# Designing a minibinder against a radical SAM protein

The target is a bacterial radical SAM core domain-containing protein.

Target sequence: MITRIEDAGSEALEAELRELEDRLDLDDLEEALHFPKYFQVETTRVCNARCPFCPVDVWDKSVPMMPDDLFEKIASEMSDYSDWINVVMVQRAGEPLLDKKIVSRVQRLKDANIKVVSMSTNASMLSRQKSEELLNAGLDEIMLSIDSVDRENYEKMRVQLDYDTVLQNIETLFEVRETLKPDLMVRVRGVSFFDLSKDEEAQELERWEGFWSRFRKPQDRIYMKRAHNWGNQIELDDRVTSEVEGTYGDVYHPCILPWSTMHITAMGTVALCPMDYDGKMNLGNIHSESIAQVWRNPKWSWVRRLHESGNRNGIQFCHGCKLFDLDFSLEKKEDPKELYES

Starting binder: MVTEKSFERYLKVQDKKNQEILKKMVELFKESPELANGLFYISINKNLSNKVFKELEEFAEDGEDILELLLKLYEKDPERFIKIVKKYANQ

Predicted starting complex, target first:
């Protein structure tokens, strides 16, 4: 049903919207318009891996590194909302450890009183020294990408990376955590093409989980996520799981991202979600507008209206998307068993 | 499911210019969801927006954003608006 503005929606859609309020710790979804609670800030667009599920070879690298003045503008604007912001992740499309300023940028966000500064990395450059520098700068969370504990399977997924180096770096990070910052939250995450109806692949997932569980603290998370086709921008025929095979057609469930998370590219463009790697869904630009201005603008308001009315499917990157809930709230929906069993 | 109260929440946070833009987008959606979605698609695509600005150069005013321009076109010349949206939103 196309709802008129005056029409009541379905009870199922209203329940989904109330769930978003609960997940964002809000009494009313309107409160989300105050400021983003979550950020992905892309400080670099380059990567030293050539993963088959990643379009790094084809995305725009005309601004390979976020300019210093743009990062400072972002950090300064965030400082006025530090009590509101839950998490700032200094990663989006590229490998953040290729940003030579990443340690000072983490420190800058902590100096702005950001409660949680997070990073996702392939760990290939996560030396002992780098781990020490990041933890001393105040990094609160780190997500470590490792898809297998079998060398051959790992290197098929992380082309150009060395399994032994990555494994040693991750083990070293756990050691450094014990001496420098025991409360660091670590997520060990892999991208998976597993078919859990096959015993061998279910057993491989168990071995992977068991291996990393040796280092686990109560705050840590260990899980797999499915590969995705980046909003229909790349083809993954041999590697994509059920979300490409299944059409979502008339699925109208609202995604949390329009209320939870701002994605800022190194170019300053604000994108809807992480799947829009070049910011083709240009929802604003932080060079010329404030974060609050962009977050509240008519384009963002229209995205939210389409979600609230059950018309999310009219947005190109949202059409057929099964992974509409992919941001820092991954722990709520990205439990490996939930992904493959749902 | 979108209620009048829900729509009012997005209006409250806008300055006056943006309130007019959003109201006009809602009115366009009532007329044609397809045209409203096409307008939105053009507005979020920098390359398409630039092509539309170039094609409508004689009509555009300094400082207008793409939503202002296209909604003004809809009011003044709806047949041309439809042609522009169909031309660029299908790319």
């Amino acid at each position: 049903m196309i709802t008129r503005i005056e029409d009541a929606g379905s009870e199922a859609l209203e329940a989904e919207l109330r769930e978003l309020e609960d997940r964002l710790d809000l009494d009313d979804l309107e409160e989300a318009l105050h400021f983003p609670k979550y950020f992905q800030v892309e400080t670099t667009r380059v990567c030293n891996a050539r993963c088959p599920f990643c379009p790094v070879d084809v995305w725009d690298k005309s601004v390979p590194m976020m300019p210093d003045d743009l990062f400072e503008k972002i950090a300064s604007e965030m400082s006025d909302y530090s009590d509101w912001i839950n998490v700032v992740m200094v990663q989006r499309a590229g490998e953040p450890l290729l940003d030579k300023k990443i340690v000072s940028r983490v420190q800058r966000l902590k100096d702005a009183n950001i409660k949680v500064v997070s990073m996702s990395t392939n760990a290939s450059m996560l030396s002992r020294q780098k781990s020490e520098e990041l933890l001393n700068a105040g990094l609160d969370e780190i997500m470590l990408s490792i898809d297998s504990v079998d060398r051959e399977n790992y290197e098929k997924m992380r082309v150009q990376l060395d399994y032994d180096t990555v494994l040693q770096n991750i083990e070293t990070l756990f050691e450094v955590r014990e001496t420098l910052k025991p409360d660091l939250m670590v997520r060990v995450r892999g991208v998976s093409f597993f078919d859990l109806s096959k015993d061998e692949e279910a057993q491989e997932l168990e071995r992977w989980e068991g291996f990393w569980s040796r280092f686990r603290k109560p705050q840590d998370r260990i899980y797999m996520k499915r590969a995705h086709n980046w909003g229909n921008q790349i083809e993954l025929d041999d590697r994509v799981t059920s979300e490409v095979e299944g059409t979502y057609g008339d699925v109208y469930h609202p995604c949390i991202l329009p209320w939870s998370t701002m994605h800022i590219t190194a170019m300053g463009t604000v994108a809807l979600c992480p799947m829009d790697y070049d910011g083709k869904m240009n929802l604003g630009n932080i060079h010329s507008e404030s974060i609050a201005q962009v977050w509240r603008n008519p384009k963002w308001s229209w995205v939210r209206r389409l979600h609230e009315s059950g018309n999310r499917n009219g947005i190109q990157f949202c059409h057929g998307c099964k992974l509409f809930d992919l941001d820092f709230s991954l722990e709520k929906k990205e439990d490996p068993k939930e992904l493959y069993e749902s | 499911m979108v209620t009048e109260k829900s729509f009012e929440r997005y209006l409250k946070v806008q300055d006056k210019k943006n309130q007019e833009i959003l109201k006009k987008m809602v009115e366009l959606f009532k007329e044609s969801p397809e045209l409203a979605n096409g307008l939105f698609y053009i507005s979020i695509n920098k390359n398409l927006s630039n092509k539309v600005f170039k094609e409508l150069e004689e009509f555009a005013e300094d400082g207008e954003d793409i939503l202002e321009l296209l909604l003004k076109l809809y009011e003044k010349d709806p047949e041309r608006f439809i042609k522009i949206v169909k031309k660029y939103a299908n790319q």

All structures here are predicted, and every change in binding is a computer model's judgment of them rather than a measurement.

## The contacts around target Met281 and Trp302

The first design has glutamine in place of Ile44, in binder helix 3, and the modelled interface deteriorates. Isoleucine rests against target Met281 and shares a backbone hydrogen bond with target Asn282. A polar amide may suit methionine poorly, but the mutant cannot be placed reliably, so this explanation is tentative.

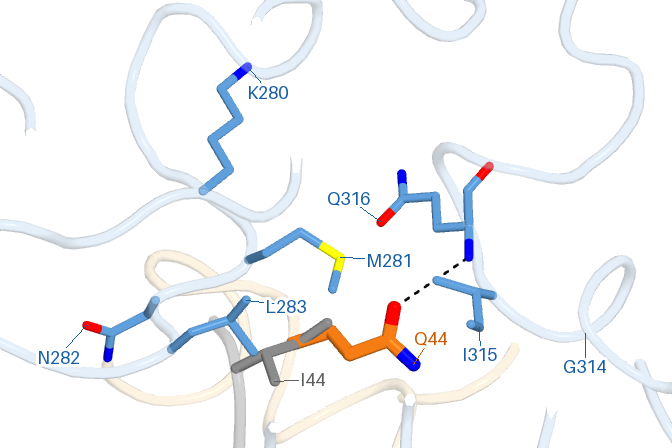
Glutamine (orange) in place of Ile44 (gray), with target residues including Met281, Asn282 and Gln316 in blue. Dashes in these pictures mark polar contacts in a single prediction; only those that persist from model to model count as bonds in the text.

With aspartate in place of Phe29, in helix 2, the modelled interface improves greatly. Aspartate keeps the contact with target Trp302 and adds a salt bridge to target Arg305, while binder Lys12 meets target Glu30. An acid probably complements the nearby arginine better than a nonpolar ring does. This becomes the best design so far, and Asp29 is carried forward.

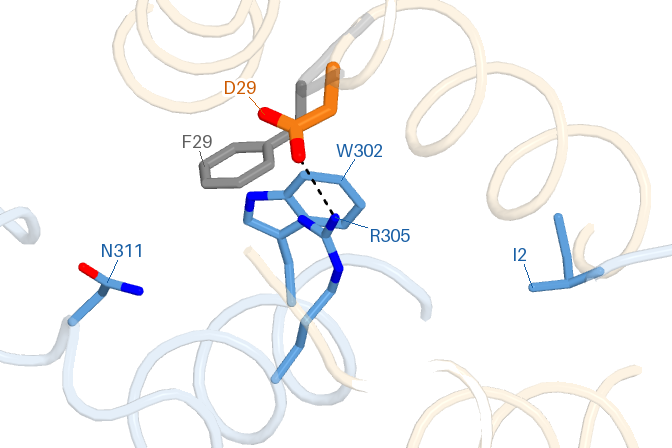
Aspartate in place of Phe29, with target Trp302 and Arg305.

## The helix bearing target Pro298 and Glu308

Aspartate in place of Asn18 (helix 2), together with methionine in place of Ala36 (helix 3), makes the modelled interface deteriorate. Position 18 still touches target Pro298, and Met36 reaches target Trp302, but the salt bridges to target Glu30 and Arg305 disappear. Their loss may outweigh the added packing.

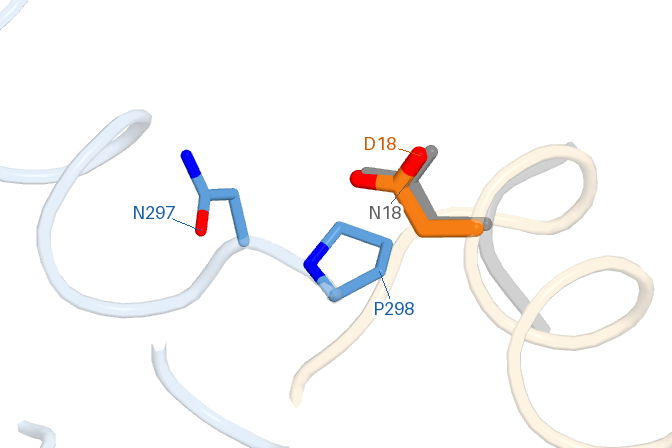
Aspartate in place of Asn18, with target Asn297 and Pro298.

Next come tyrosine in place of Lys5 (helix 1) and phenylalanine in place of Met25 (helix 2). The modelled interface deteriorates sharply. Unlike the lysine, Tyr5 finds steady partners in target Leu17, Glu21 and Glu308, and position 25 stays against target Trp302. Binder Tyr10, however, loses its hydrogen bond to target Trp259. Extra contacts need not mean a better fit.

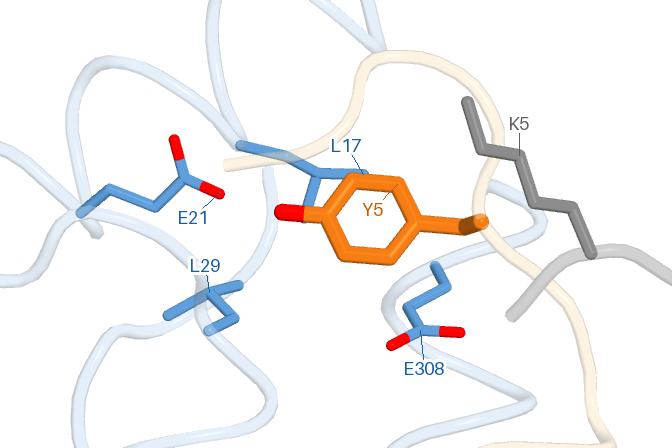
Tyrosine in place of Lys5, with target Leu17, Glu21 and Glu308, and the old binder overlaid on the new pose.

Methionine in place of Gln14, in the loop after helix 1, plus aspartate in place of Asn18 leaves the modelled interface essentially unchanged. Position 14 trades hydrogen bonds to target Ser301 and the Arg296 backbone for nonpolar contact with target Pro298, which Asp18 also touches. Neither mutation is kept here.

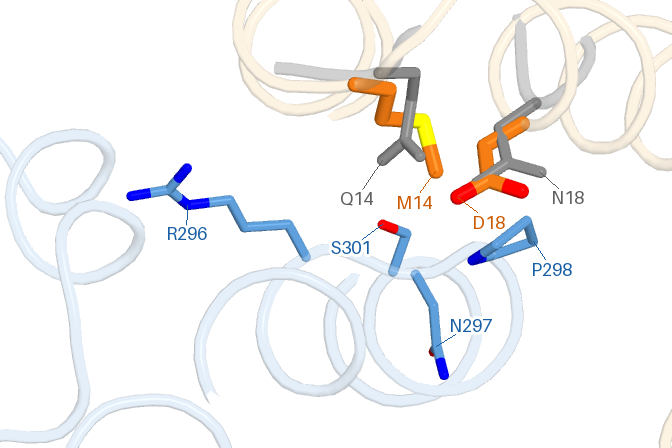
Methionine in place of Gln14 and aspartate in place of Asn18, with target Arg296, Pro298 and Ser301.

With histidine in place of Phe40 (helix 3) and isoleucine in place of Leu67 (helix 5), the modelled interface deteriorates greatly. His40 retains target Trp302 and hydrogen-bonds to the target Lys299 backbone, but loses target Val303, and the binder shifts. Position 67 only grazes the target either way. The patch may prefer a nonpolar ring, though the two mutations cannot be separated.

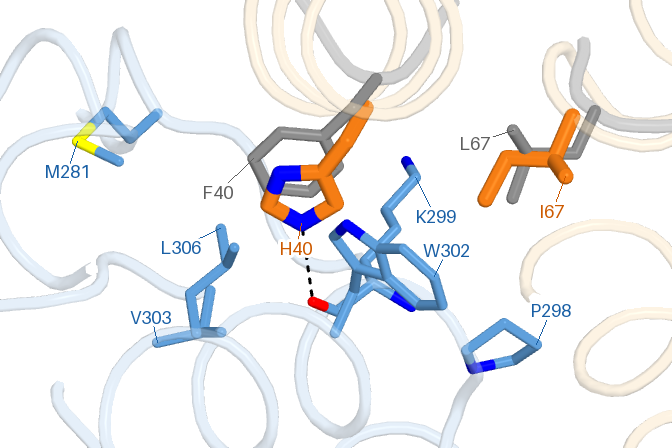
Histidine in place of Phe40 and isoleucine in place of Leu67, with target Lys299, Trp302 and Val303.

Methionine in place of Asn18, alone, brings a large deterioration. Both side chains touch target Pro298. Elsewhere, binder Lys12 and Val26 lose their packing against target Glu30 and Trp302, respectively, so the cost may be indirect.

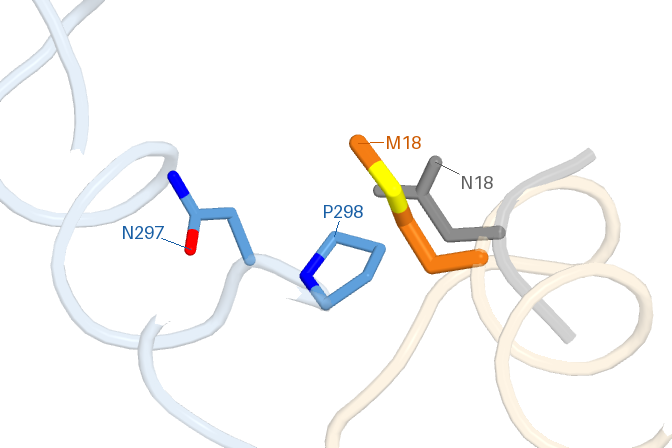
Methionine in place of Asn18, with target Asn297 and Pro298.

Given aspartate in place of Val2, near the binder's N-terminus, and tryptophan in place of Asn18, the modelled interface deteriorates steeply. Position 2 lets go of target Arg305, and the binder moves, although Trp18 stays on target Pro298. Alongside the methionine result, this suggests that position 18 accommodates bulky hydrophobic groups poorly.

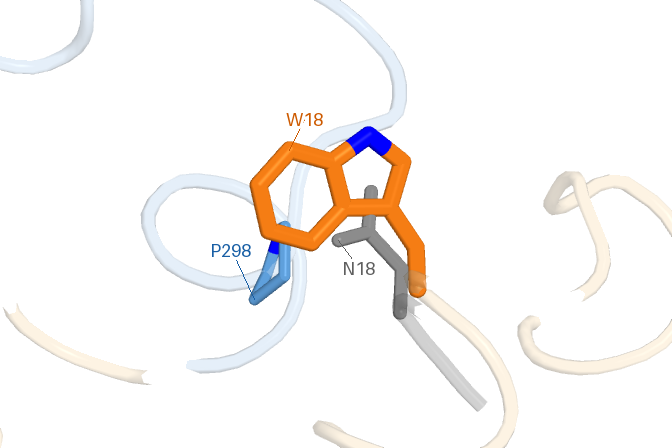
Tryptophan in place of Asn18, with target Pro298.

When methionine in place of Gln14 is the only mutation, the modelled interface deteriorates greatly. Glutamine's hydrogen bonds vanish, and methionine merely brushes the target around Pro298. The same mutation is tolerated alongside Asp18, so its effect seems to depend on its neighbours.

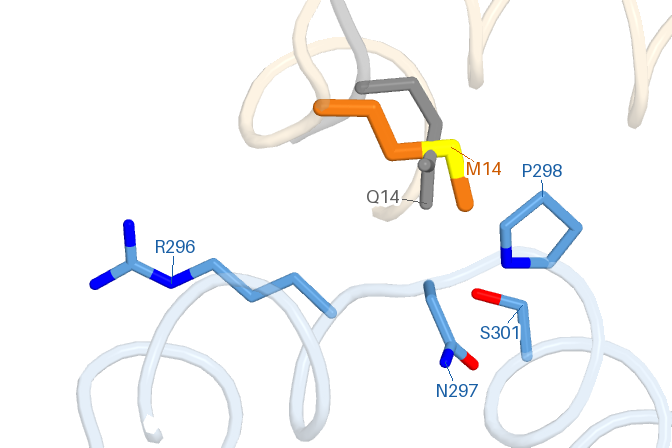
Methionine in place of Gln14, with target Arg296, Asn297, Pro298 and Ser301.

## Binder helix 1 and target Leu33, Trp259 and Glu308

Tyrosine in place of Met1 and tryptophan in place of Tyr10 make the modelled interface deteriorate sharply. Tyr10 lies against target Leu33, Ser301, Arg304 and Glu308, and hydrogen-bonds to target Trp259 and Glu308, whereas the terminal Met1 hardly reaches the target. Neither replacement holds a steady contact, and the binder shifts. Tryptophan may be too large for the tyrosine's site.

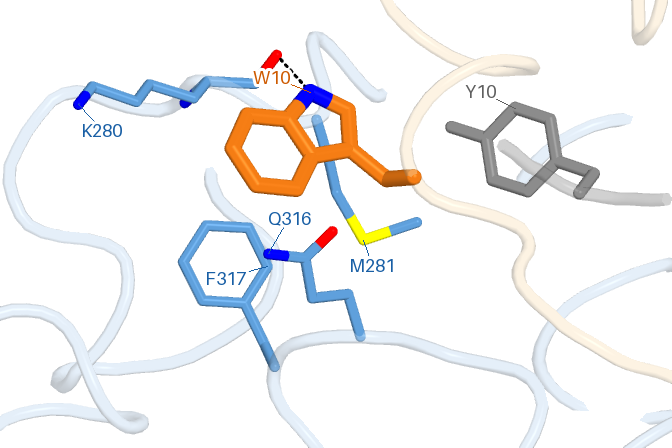
Tryptophan in place of Tyr10, with target Lys280, Met281 and Gln316, and the old binder overlaid on the new pose.

Alanine in place of both Ser6 and Met25 causes a large deterioration. Ser6 hydrogen-bonds to target Glu308 and Met25 leans on target Trp302, and alanine has neither the hydroxyl nor the reach for those roles. The mutant's placement is too uncertain to say which loss matters.

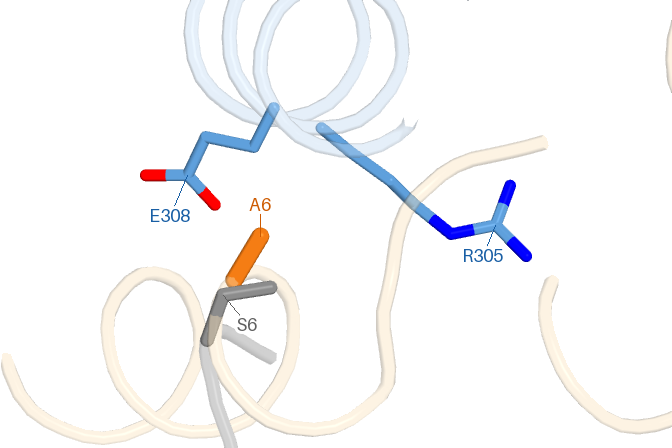
Alanine in place of Ser6, with target Arg305 and Glu308, and the mutant overlaid on the earlier pose.

With only isoleucine in place of Tyr10, the modelled interface deteriorates greatly. Isoleucine finds no lasting partner, the binder moves, and its Ser6 and Lys12 lose their bonds to target Glu308 and Glu30. Tyr10 thus appears to anchor helix 1.

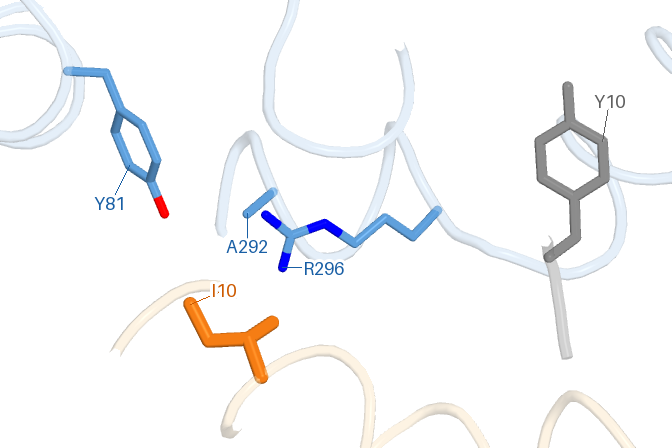
Isoleucine in place of Tyr10, with target Tyr81, Ala292 and Arg296, and the old binder overlaid on the new pose.

Phenylalanine in place of both Tyr10 and Val13 makes the modelled interface deteriorate. Both rings touch target Leu33, but position 13 loses target Arg296 and position 10 loses its other partners. Without a hydroxyl, phenylalanine cannot make tyrosine's hydrogen bonds, which probably contributes.

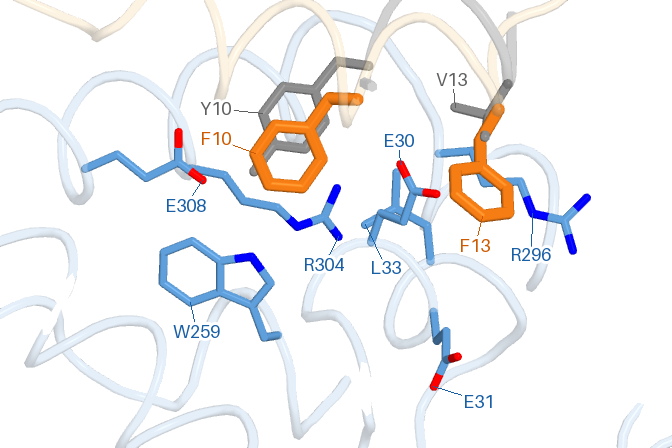
Phenylalanine in place of Tyr10 and Val13, with target Leu33, Trp259, Arg296 and Glu308.

## Binder helices 1 and 2 around target Ser301

Pairing phenylalanine in place of Tyr10 with tyrosine in place of Leu22 leaves the modelled interface about level. The binder shifts and Phe10 disengages. Tyr22, in helix 2, keeps leucine's contacts with target Pro298 and Ser301 and adds target Trp302, which binder Ala36 and Asn37 now reach too. These gains may offset the losses along helix 1, but the design is not kept.

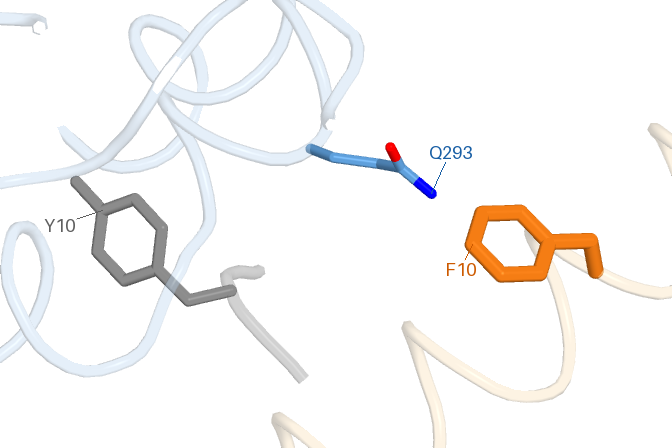
Phenylalanine in place of Tyr10, with target Gln293, and the old binder overlaid on the new pose.

With glutamine in place of Tyr10 and threonine in place of Gln14, the modelled interface deteriorates. In the altered pose, Gln10 has no stable contact, Thr14 touches target Gln293 instead of making the former hydrogen bonds, and binder Arg9 loses its salt bridge to target Asp28. Polarity alone seems unable to replace tyrosine.

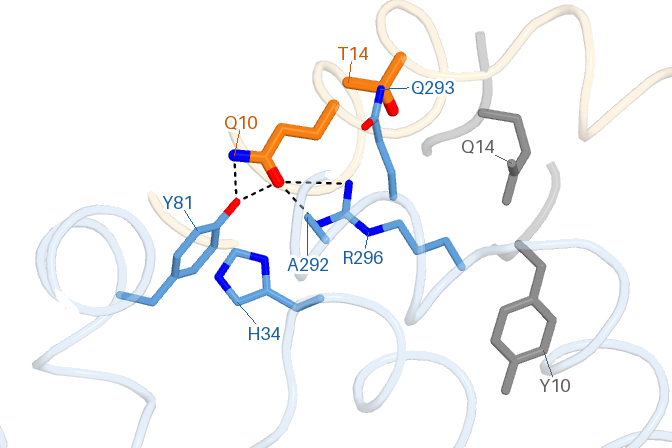
Glutamine in place of Tyr10 and threonine in place of Gln14, with target Gln293 and Arg296, and the old binder overlaid on the new pose.

Combine methionine in place of Gln14 with phenylalanine in place of Leu22, and the modelled interface improves. Phe22 keeps target Pro298 and Ser301 and extends to Trp302, while Met14 exchanges hydrogen bonds for packing against target Pro298. Binder Ala36 gains contact with target Trp302 as binder Val26 loses it, and Tyr10 gives up its bond to target Trp259. Since Met14 alone is harmful, Phe22 makes the difference here, plausibly by spanning the proline and tryptophan rings. This is now the best design so far, and both mutations are carried forward.

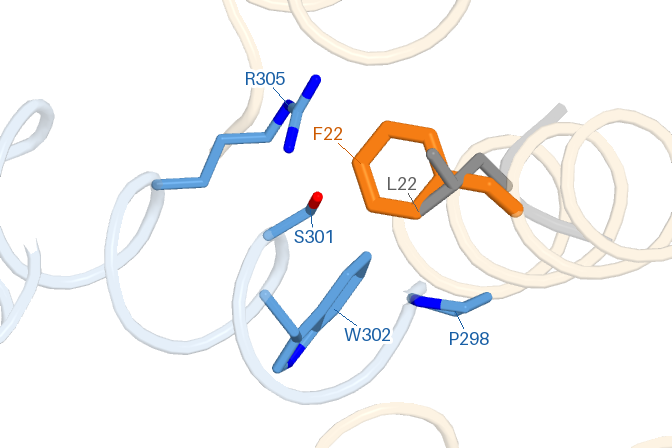
Phenylalanine in place of Leu22, with target Pro298, Ser301 and Trp302.

On that background, leucine in place of Tyr10 makes the modelled interface deteriorate greatly. Leucine preserves the packing with target Leu33 and Ser301, but loses target Arg304 and the hydrogen bond to target Glu308. Binder Met14 also leaves target Pro298. A smaller hydrophobic group apparently does only part of tyrosine's job.

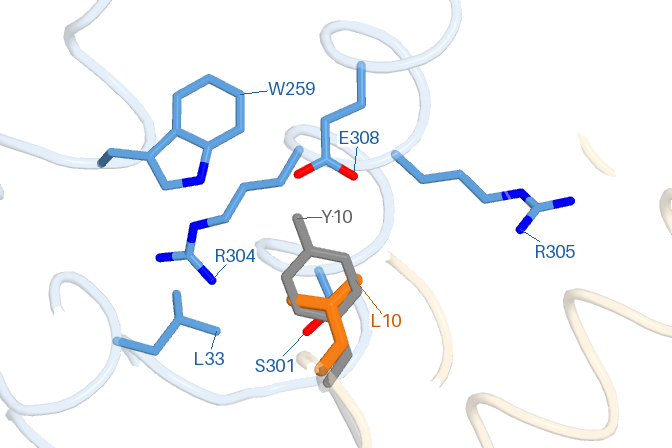
Leucine in place of Tyr10, with target Leu33, Ser301, Arg304 and Glu308.

## The whole interface

The best design overall carries Met14, Phe22 and Asp29. Its interface is confidently predicted and, in the model, greatly improved over the start.

Final binder: MVTEKSFERYLKVMDKKNQEIFKKMVELDKESPELANGLFYISINKNLSNKVFKELEEFAEDGEDILELLLKLYEKDPERFIKIVKKYANQ

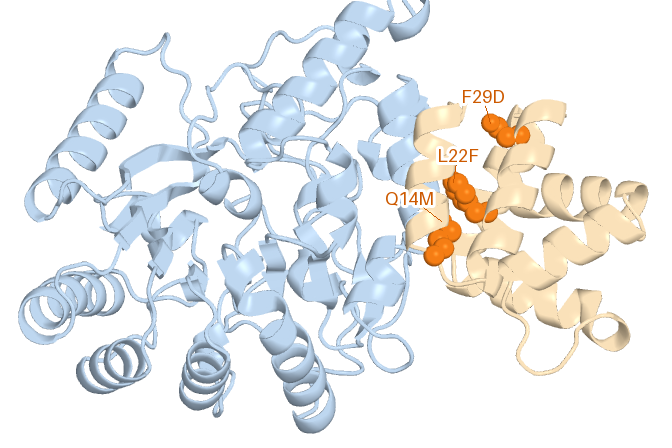
The final complex, with the target pale blue, the binder pale orange and the mutated side chains as orange spheres.

The predictions favor a binder that covers target Pro298, Trp302 and Val303 with nonpolar side chains, including Phe22, Met25 and Phe40, and keeps Ile44 against target Met281. At position 29 they favor aspartate over phenylalanine, although its salt bridge to target Arg305 is not seen in the final model. Helix 1 does best with the ring and hydroxyl of Tyr10, supported by Ser6 bonding to target Glu308 and Lys12 pairing with target Glu30.

The predictions argue against replacing Tyr10 or putting a large hydrophobic residue at position 18, and, less certainly, against polar residues at 40 and 44. They accept methionine at position 14 only with an accompanying mutation, Phe22 or Asp18, in designs where it settles against target Pro298.